The target is a head decoration protein from Rhizobium: MAEFVGAHVEMGIAVKAGGSELFHPIWSETIALGGTTTQEAAGAPTLKDITVAGTLVFRVRAQSAGPIFVAKGKTPDATKAVSTAPASARAHLLASEKRDFPAAVGDKITIVSAA

The starting binder is a nanobody: QVQLQESGGGLVQAGDSLRLSCTTSGSTSSITYVGWFRQAPGEEREFGASINYLGFRFYADSVKGRFTISRDNAKNTVYLQMNSLKAEDTAVYYCAATDEYSYRNPEAYDYWGQGTQVTVSS

Structure prediction before any mutation:
Amino acid sequence: MAEFVGAHVEMGIAVKAGGSELFHPIWSETIALGGTTTQEAAGAPTLKDITVAGTLVFRVRAQSAGPIFVAKGKTPDATKAVSTAPASARAHLLASEKRDFPAAVGDKITIVSAA
Amino acid sequence: QVQLQESGGGLVQAGDSLRLSCTTSGSTSSITYVGWFRQAPGEEREFGASINYLGFRFYADSVKGRFTISRDNAKNTVYLQMNSLKAEDTAVYYCAATDEYSYRNPEAYDYWGQGTQVTVSS
Repeated sequence: MAEFVGAHVEMGIAVKAGGSELFHPIWSETIALGGTTTQEAAGAPTLKDITVAGTLVFRVRAQSAGPIFVAKGKTPDATKAVSTAPASARAHLLASEKRDFPAAVGDKITIVSAA
Repeated sequence: QVQLQESGGGLVQAGDSLRLSCTTSGSTSSITYVGWFRQAPGEEREFGASINYLGFRFYADSVKGRFTISRDNAKNTVYLQMNSLKAEDTAVYYCAATDEYSYRNPEAYDYWGQGTQVTVSS
């Protein structure tokens, strides 16, 4: 058995309907500490055959081993303690925490250990 | 059990346009992405563009603004419209399909067409 290390990142559509949350993944990628997703966020298309309702997000699930810092952006950097323009802000996720972030076109996710 | 057939390649001049087609058949209900990859002589196969089952489109930086991927579900066909072609676009173009949630990684794609040659002369 192997413990999960790093983060699992999904870009997808989060939909709330009648007290339930549905999530429609567009892409997913597991990254190691210090890693950055190779896949990036895209904007929602206009689909005449399919009605897409919901919010485009990155969904990040942190490792069980310890907390992580998460940053998003075109060149994200989770090592900065203070958000600086134009650098990305970072978020602190507890071990095993799942959190959604707004997904802007071209963004990627990077993570580092926060332990 | 998924078959892919490319068409539309050829010899063109720099600055020209060309449209590639990829017809899909077989057991396609689980397919999440159809994409175009290309391979120049002596190089690794590289991502060009892909479209998912919901219509999300993704492009390599080298082709953004010049290439457009689209789909006609009635014809089970995915198109790659290539505009403003450059000599560096010369390659064999492959259509590929996957049931994974990965749009650019060729290792995630299980089904591949035979390829169609695109040659752009300067």

The site combines target strand residues, notably I13 and H24 through S28, with loop residues between T38 and P45. Binder F56 and F58 in CDR2 lie against target I26 and its surroundings, while Y101, Y103 and R104 in CDR3 meet target P25, W27, S28 and T38 through E40. In CDR1, Y33 hydrogen-bonds to the backbone of target I26.

Numbering is sequential along each chain, and residues belong to the binder unless marked as the target's. All structures and outcomes here are computed, not measured.

## Candidate 1

With L54→E + S102→N, the binder is predicted to grip the target less well. L54 only grazes a nonpolar patch around target I13 and I26, and S102 brushes target Q39. The variant has no reliable pose to explain the loss, and the starting design remains the running best.

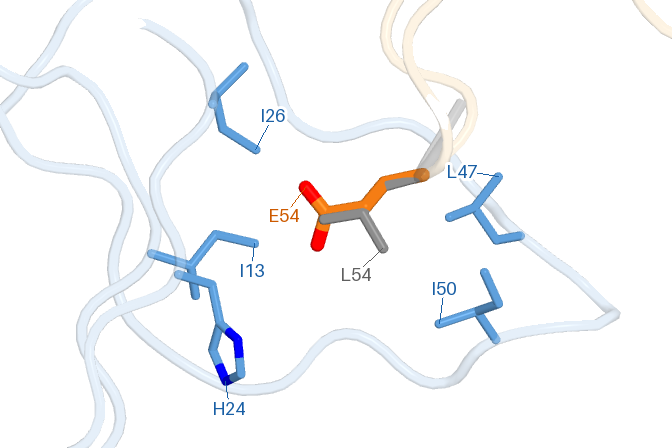
L54→E overlaid on the earlier pose near target I13, H24 and I26, with the old side chain gray, the new one orange and the target blue. Each close-up shows one of several predicted models, with close polar atoms joined by dashes; only those that persist from model to model count as bonds in the text.

## Candidate 2

In this binder, Y53→M + L54→W + F58→W + S102→W greatly reduces predicted binding. Only F58 had substantial contacts, with target I26, W27 and A42. Three tryptophans may be too bulky, but without a dependable pose no single swap can be blamed.

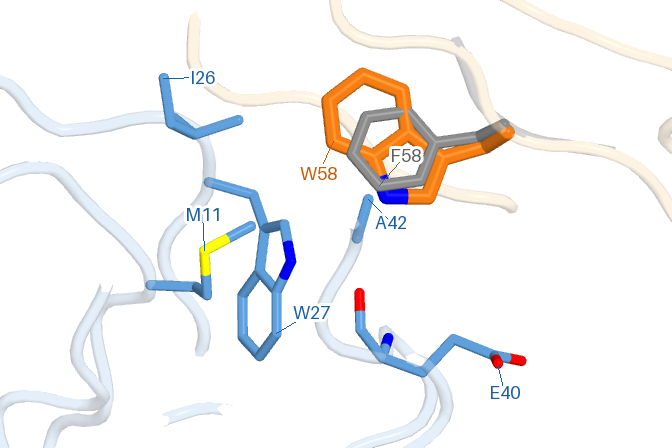
F58→W overlaid on the earlier pose near target I26, W27 and A42.

## Candidate 3

In the model, Y103→N appears to compromise binding severely. The tyrosine packs against target W27 and Q39 and hydrogen-bonds to Q39 and the E40 backbone. No clear pose emerges for asparagine, which probably lacks the reach and flat surface to do all this.

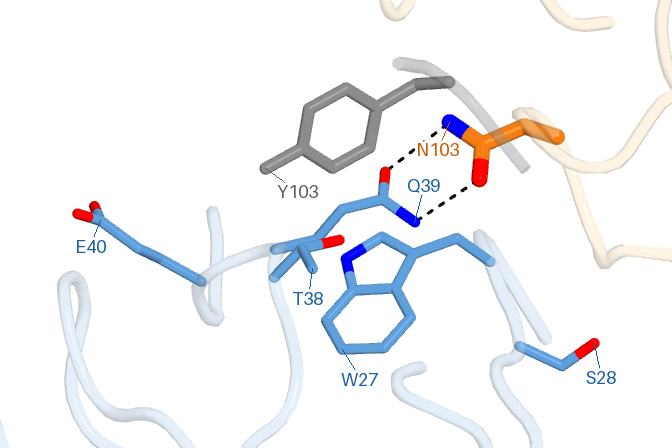
Y103→N beside target W27, Q39 and E40.

## Candidate 4

Next comes L54→F + F56→Q + F58→L + S102→V, giving a predicted binder far looser than the running best. Its placement is uncertain. Removing both rings that cover target I26 is a plausible cause, though the swaps are not separated.

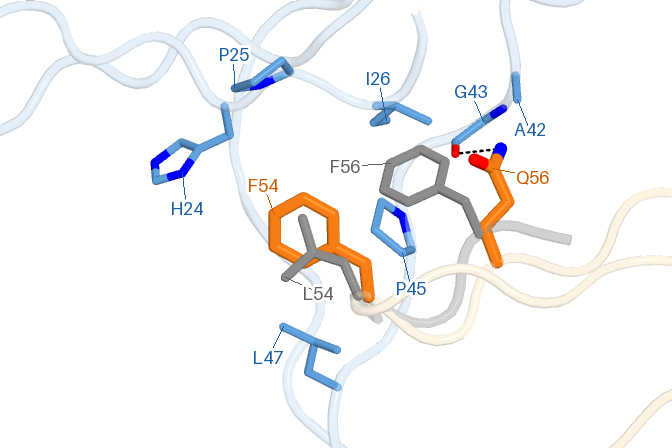
F56→Q and L54→F near target H24, I26 and P45.

## Candidate 5

With L54→E + E100→K + Y101→M + S102→N introduced, predicted affinity rises. E54 hydrogen-bonds to target H24, and N102 packs against target Q39. Flexible M101 keeps the tyrosine's contacts with target P25 and W27 and its backbone bond to target S28, and also reaches target I26. Position 100 makes no steady contact before or after, while F56 loses target L56.

The swaps at 54 and 102 fared worse by themselves in candidate 1, so the difference involves K100, M101 or both. All four carry forward in the new running best.

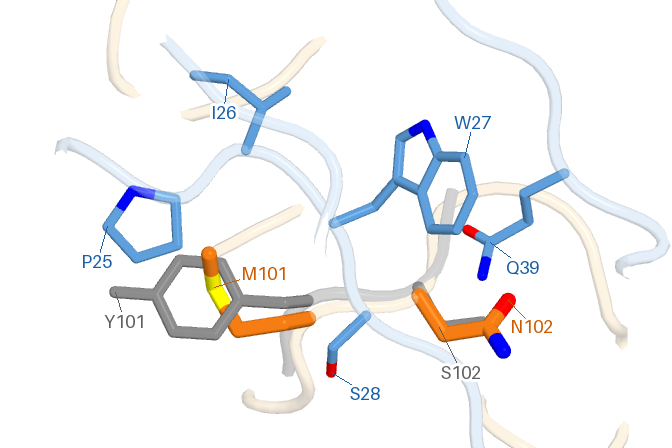
Y101→M and S102→N beside target P25 through S28 and Q39.

## Candidate 6

Predicted affinity after G55→F + M101→N + Y103→S + R104→T stands far below that of the running best. The model cannot place this binder with confidence. Small polar residues replace both M101 and Y103, probably stripping the cover from target W27, although the other swaps may contribute.

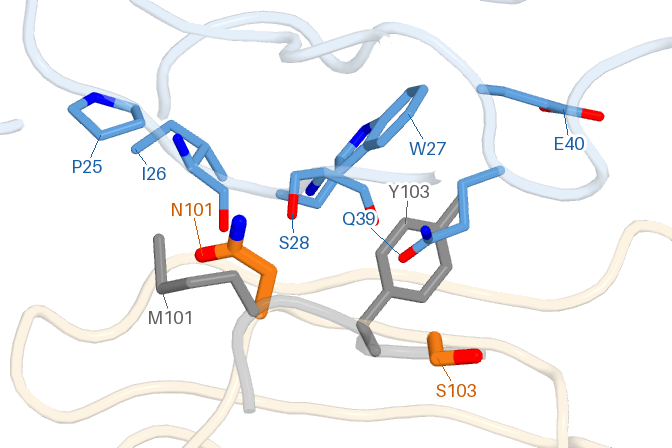
M101→N and Y103→S overlaid on the earlier pose near target I26, W27 and Q39.

## Candidate 7

With Y103→T + N105→H, the binder is expected to grip much more weakly. No trustworthy pose results. The tyrosine ring is gone again, and so is the asparagine that hydrogen-bonds to target T38, so either loss could matter.

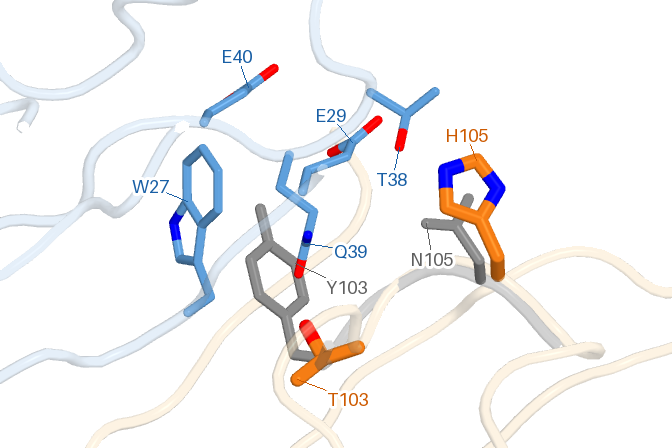
Y103→T and N105→H overlaid on the earlier pose near target W27, T38 and Q39.

## Candidate 8

Here Y33→F boosts predicted binding. Deleting the hydroxyl trades a hydrogen bond to the backbone of target I26 for packing against that residue. Elsewhere, Y53 gains a bond to target H24, and F56 reaches target A42. A buried polar group must repay the cost of shedding water, and this hydroxyl may not. F33 joins the running best.

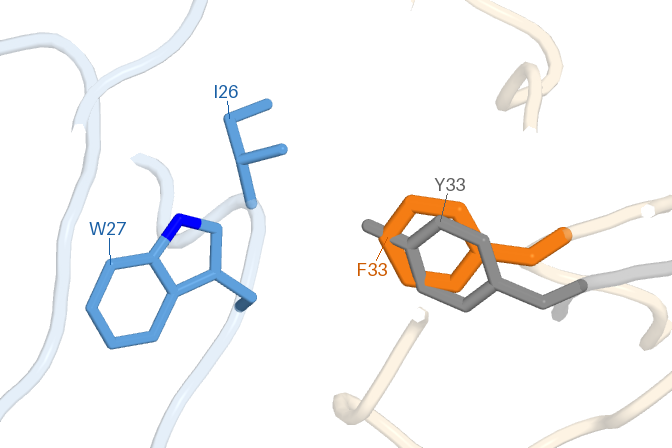
Y33→F beside target I26 and W27.

## Candidate 9

By prediction, G55→Y + F58→H appears to harm binding badly. G55 lies at the edge of target P45 and T46, while F58 rests against target M11, I26, W27 and A42. With no settled pose, crowding at 55 and a more polar ring at 58 are both possible causes.

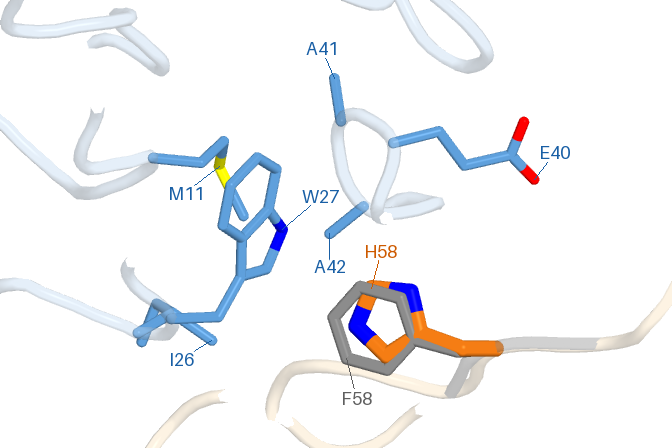
F58→H overlaid on the earlier pose near target M11, I26, W27 and A42.

## Candidate 10

The swaps under evaluation are Y53→E + R57→Q + F58→P + Y59→W, and the result is a far looser binder in the model. Its pose is unresolved. Y53 had bonded to target H24, and R57 had leaned on target T46. Proline removes the ring at 58 and may also distort the backbone.

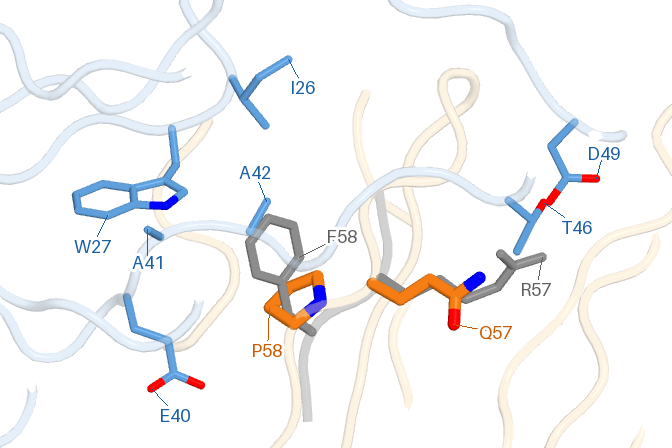
F58→P and R57→Q overlaid on the earlier pose near target I26, W27 and T46.

## Candidate 11

With D99→S introduced, predicted affinity holds about steady. Neither residue has a lasting contact with the target. F56 gains target A44 and Y53 loses its bond to target H24, with little net effect. The swap is not kept.

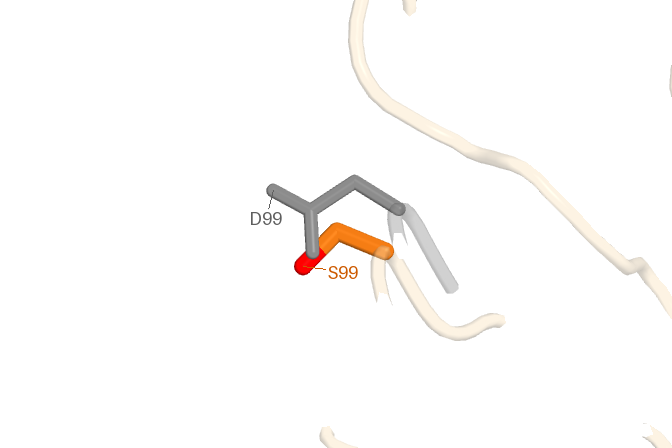
D99→S, with no target residue close enough to draw.

## Candidate 12

Computed affinity after F56→I + Y103→N stands far below that of the running best. F56 spans target I13, I26, A42, P45 and L56, whereas isoleucine retains only I26. N103 still bonds to and packs against target Q39 but loses target W27 and E40. The Y53 bond also goes, and added packing of R104 on target Q39 does not compensate. Both smaller side chains shed contacts, though Y103→N was already costly alone.

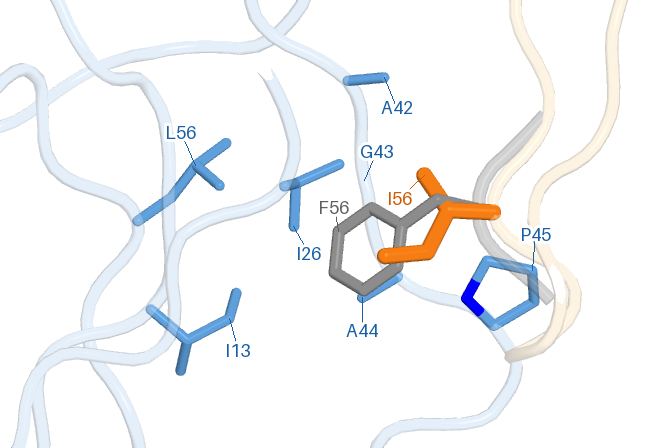
F56→I among target I13, I26, A42, P45 and L56.

## Candidate 13

With F56→W + D110→K, the binder is predicted to grip the target better. The larger ring keeps the phenylalanine's partners and adds target M11, G43 and A44, while Y53 loses its bond to target H24. Position 110 has no steady contact in either form. Fuller coverage of the nonpolar patch is the likely explanation, but an effect of the charge reversal cannot be excluded. Both swaps enter the running best.

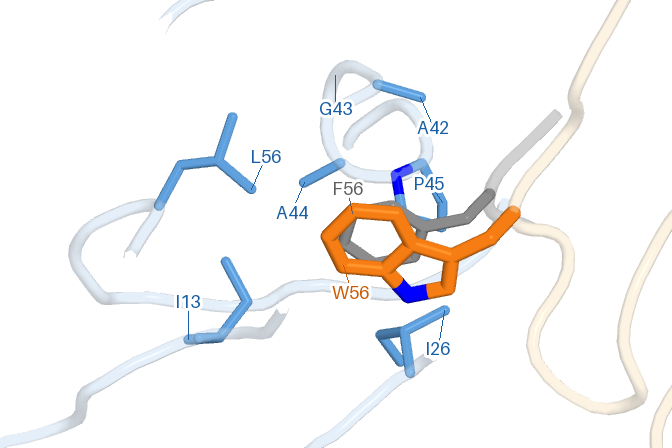
F56→W among target I13, I26, A42 through P45 and L56.

## Candidate 14

In this binder, N102→R + Y103→F sharply reduces predicted binding, leaving no reliable pose. Phenylalanine keeps the ring but lacks the hydroxyl to bond with the backbone of target E40. That may matter, but so may the long, charged arginine replacing N102 against target Q39.

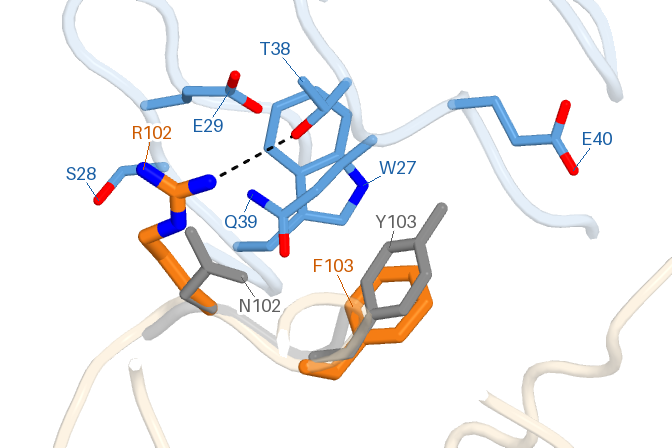
Y103→F and N102→R near target W27, Q39 and E40.

## Candidate 15

In the calculation, F33→Y appears to compromise binding heavily. The bond to the backbone of target I26 returns, and the pose shifts. E54 loses target H24 and W56 loses target M11, despite new contacts from W56, R57 and F58 to target H24, T46 and P45, respectively. Together with candidate 8, this suggests that the hydroxyl favors a poorer fit. F33 stays.

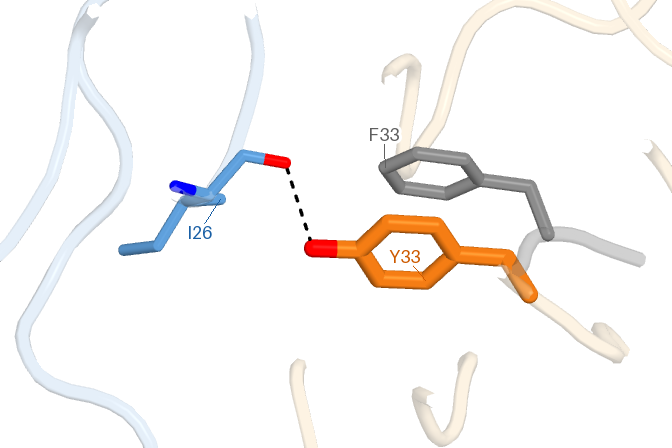
F33→Y beside target I26.

## Candidate 16

The swap here is Y59→P, and the binder is predicted to be much looser than the running best. Y59 only skims target E40, and proline makes no steady contact. R104 also loses its bond to the backbone of target T38. These small changes hardly explain the drop, but proline may disturb the strand carrying F58.

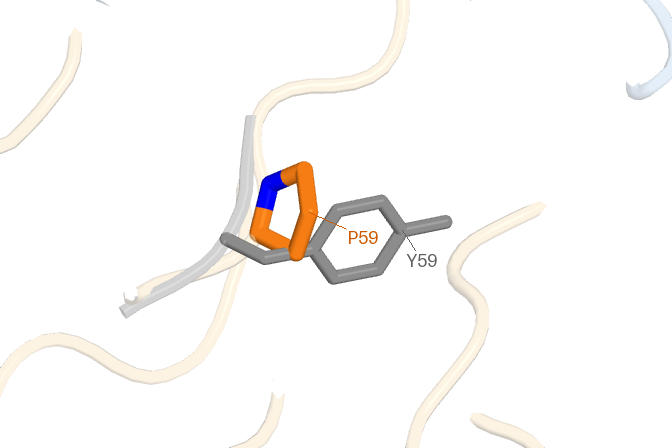
Y59→P, with the old binder overlaid on the new pose and no target residue close enough to draw.

## What the target favors

The best design overall is candidate 13: QVQLQESGGGLVQAGDSLRLSCTTSGSTSSITFVGWFRQAPGEEREFGASINYEGWRFYADSVKGRFTISRDNAKNTVYLQMNSLKAEDTAVYYCAATDKMNYRNPEAYKYWGQGTQVTVSS

It carries Y33→F + L54→E + F56→W + E100→K + Y101→M + S102→N + D110→K. Its predicted binding is far better than the starting design's, and its modelled interface is moderately confident.

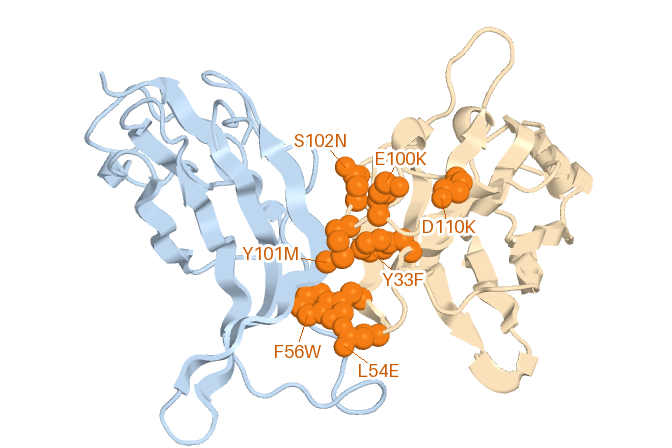
The final complex, with the target pale blue, the binder pale orange and the changed side chains as orange spheres.

The predictions favor nonpolar cover around target I26 and W27: a ring without a hydroxyl at 33, a large aromatic at 56, phenylalanine at 58 and methionine at 101, whose backbone pairs with target S28. The evidence is direct at 33, while the other three rest on combined swaps. At 103 they favor tyrosine, which both packs against target W27 and bonds to the neighboring loop.

Polar residues line the rim, although none is tested alone. E54 meets target H24, N102 meets target Q39, R104 and N105 bond to target T38, and framework K64 forms a salt bridge with target E40 despite the like charge of nearby D61.

The predictions argue against small side chains at 103, proline at 59 and, less directly, smaller or more polar residues at 56 and 58. They also argue against tyrosine at 33, where the extra hydrogen bond comes with weaker predicted binding.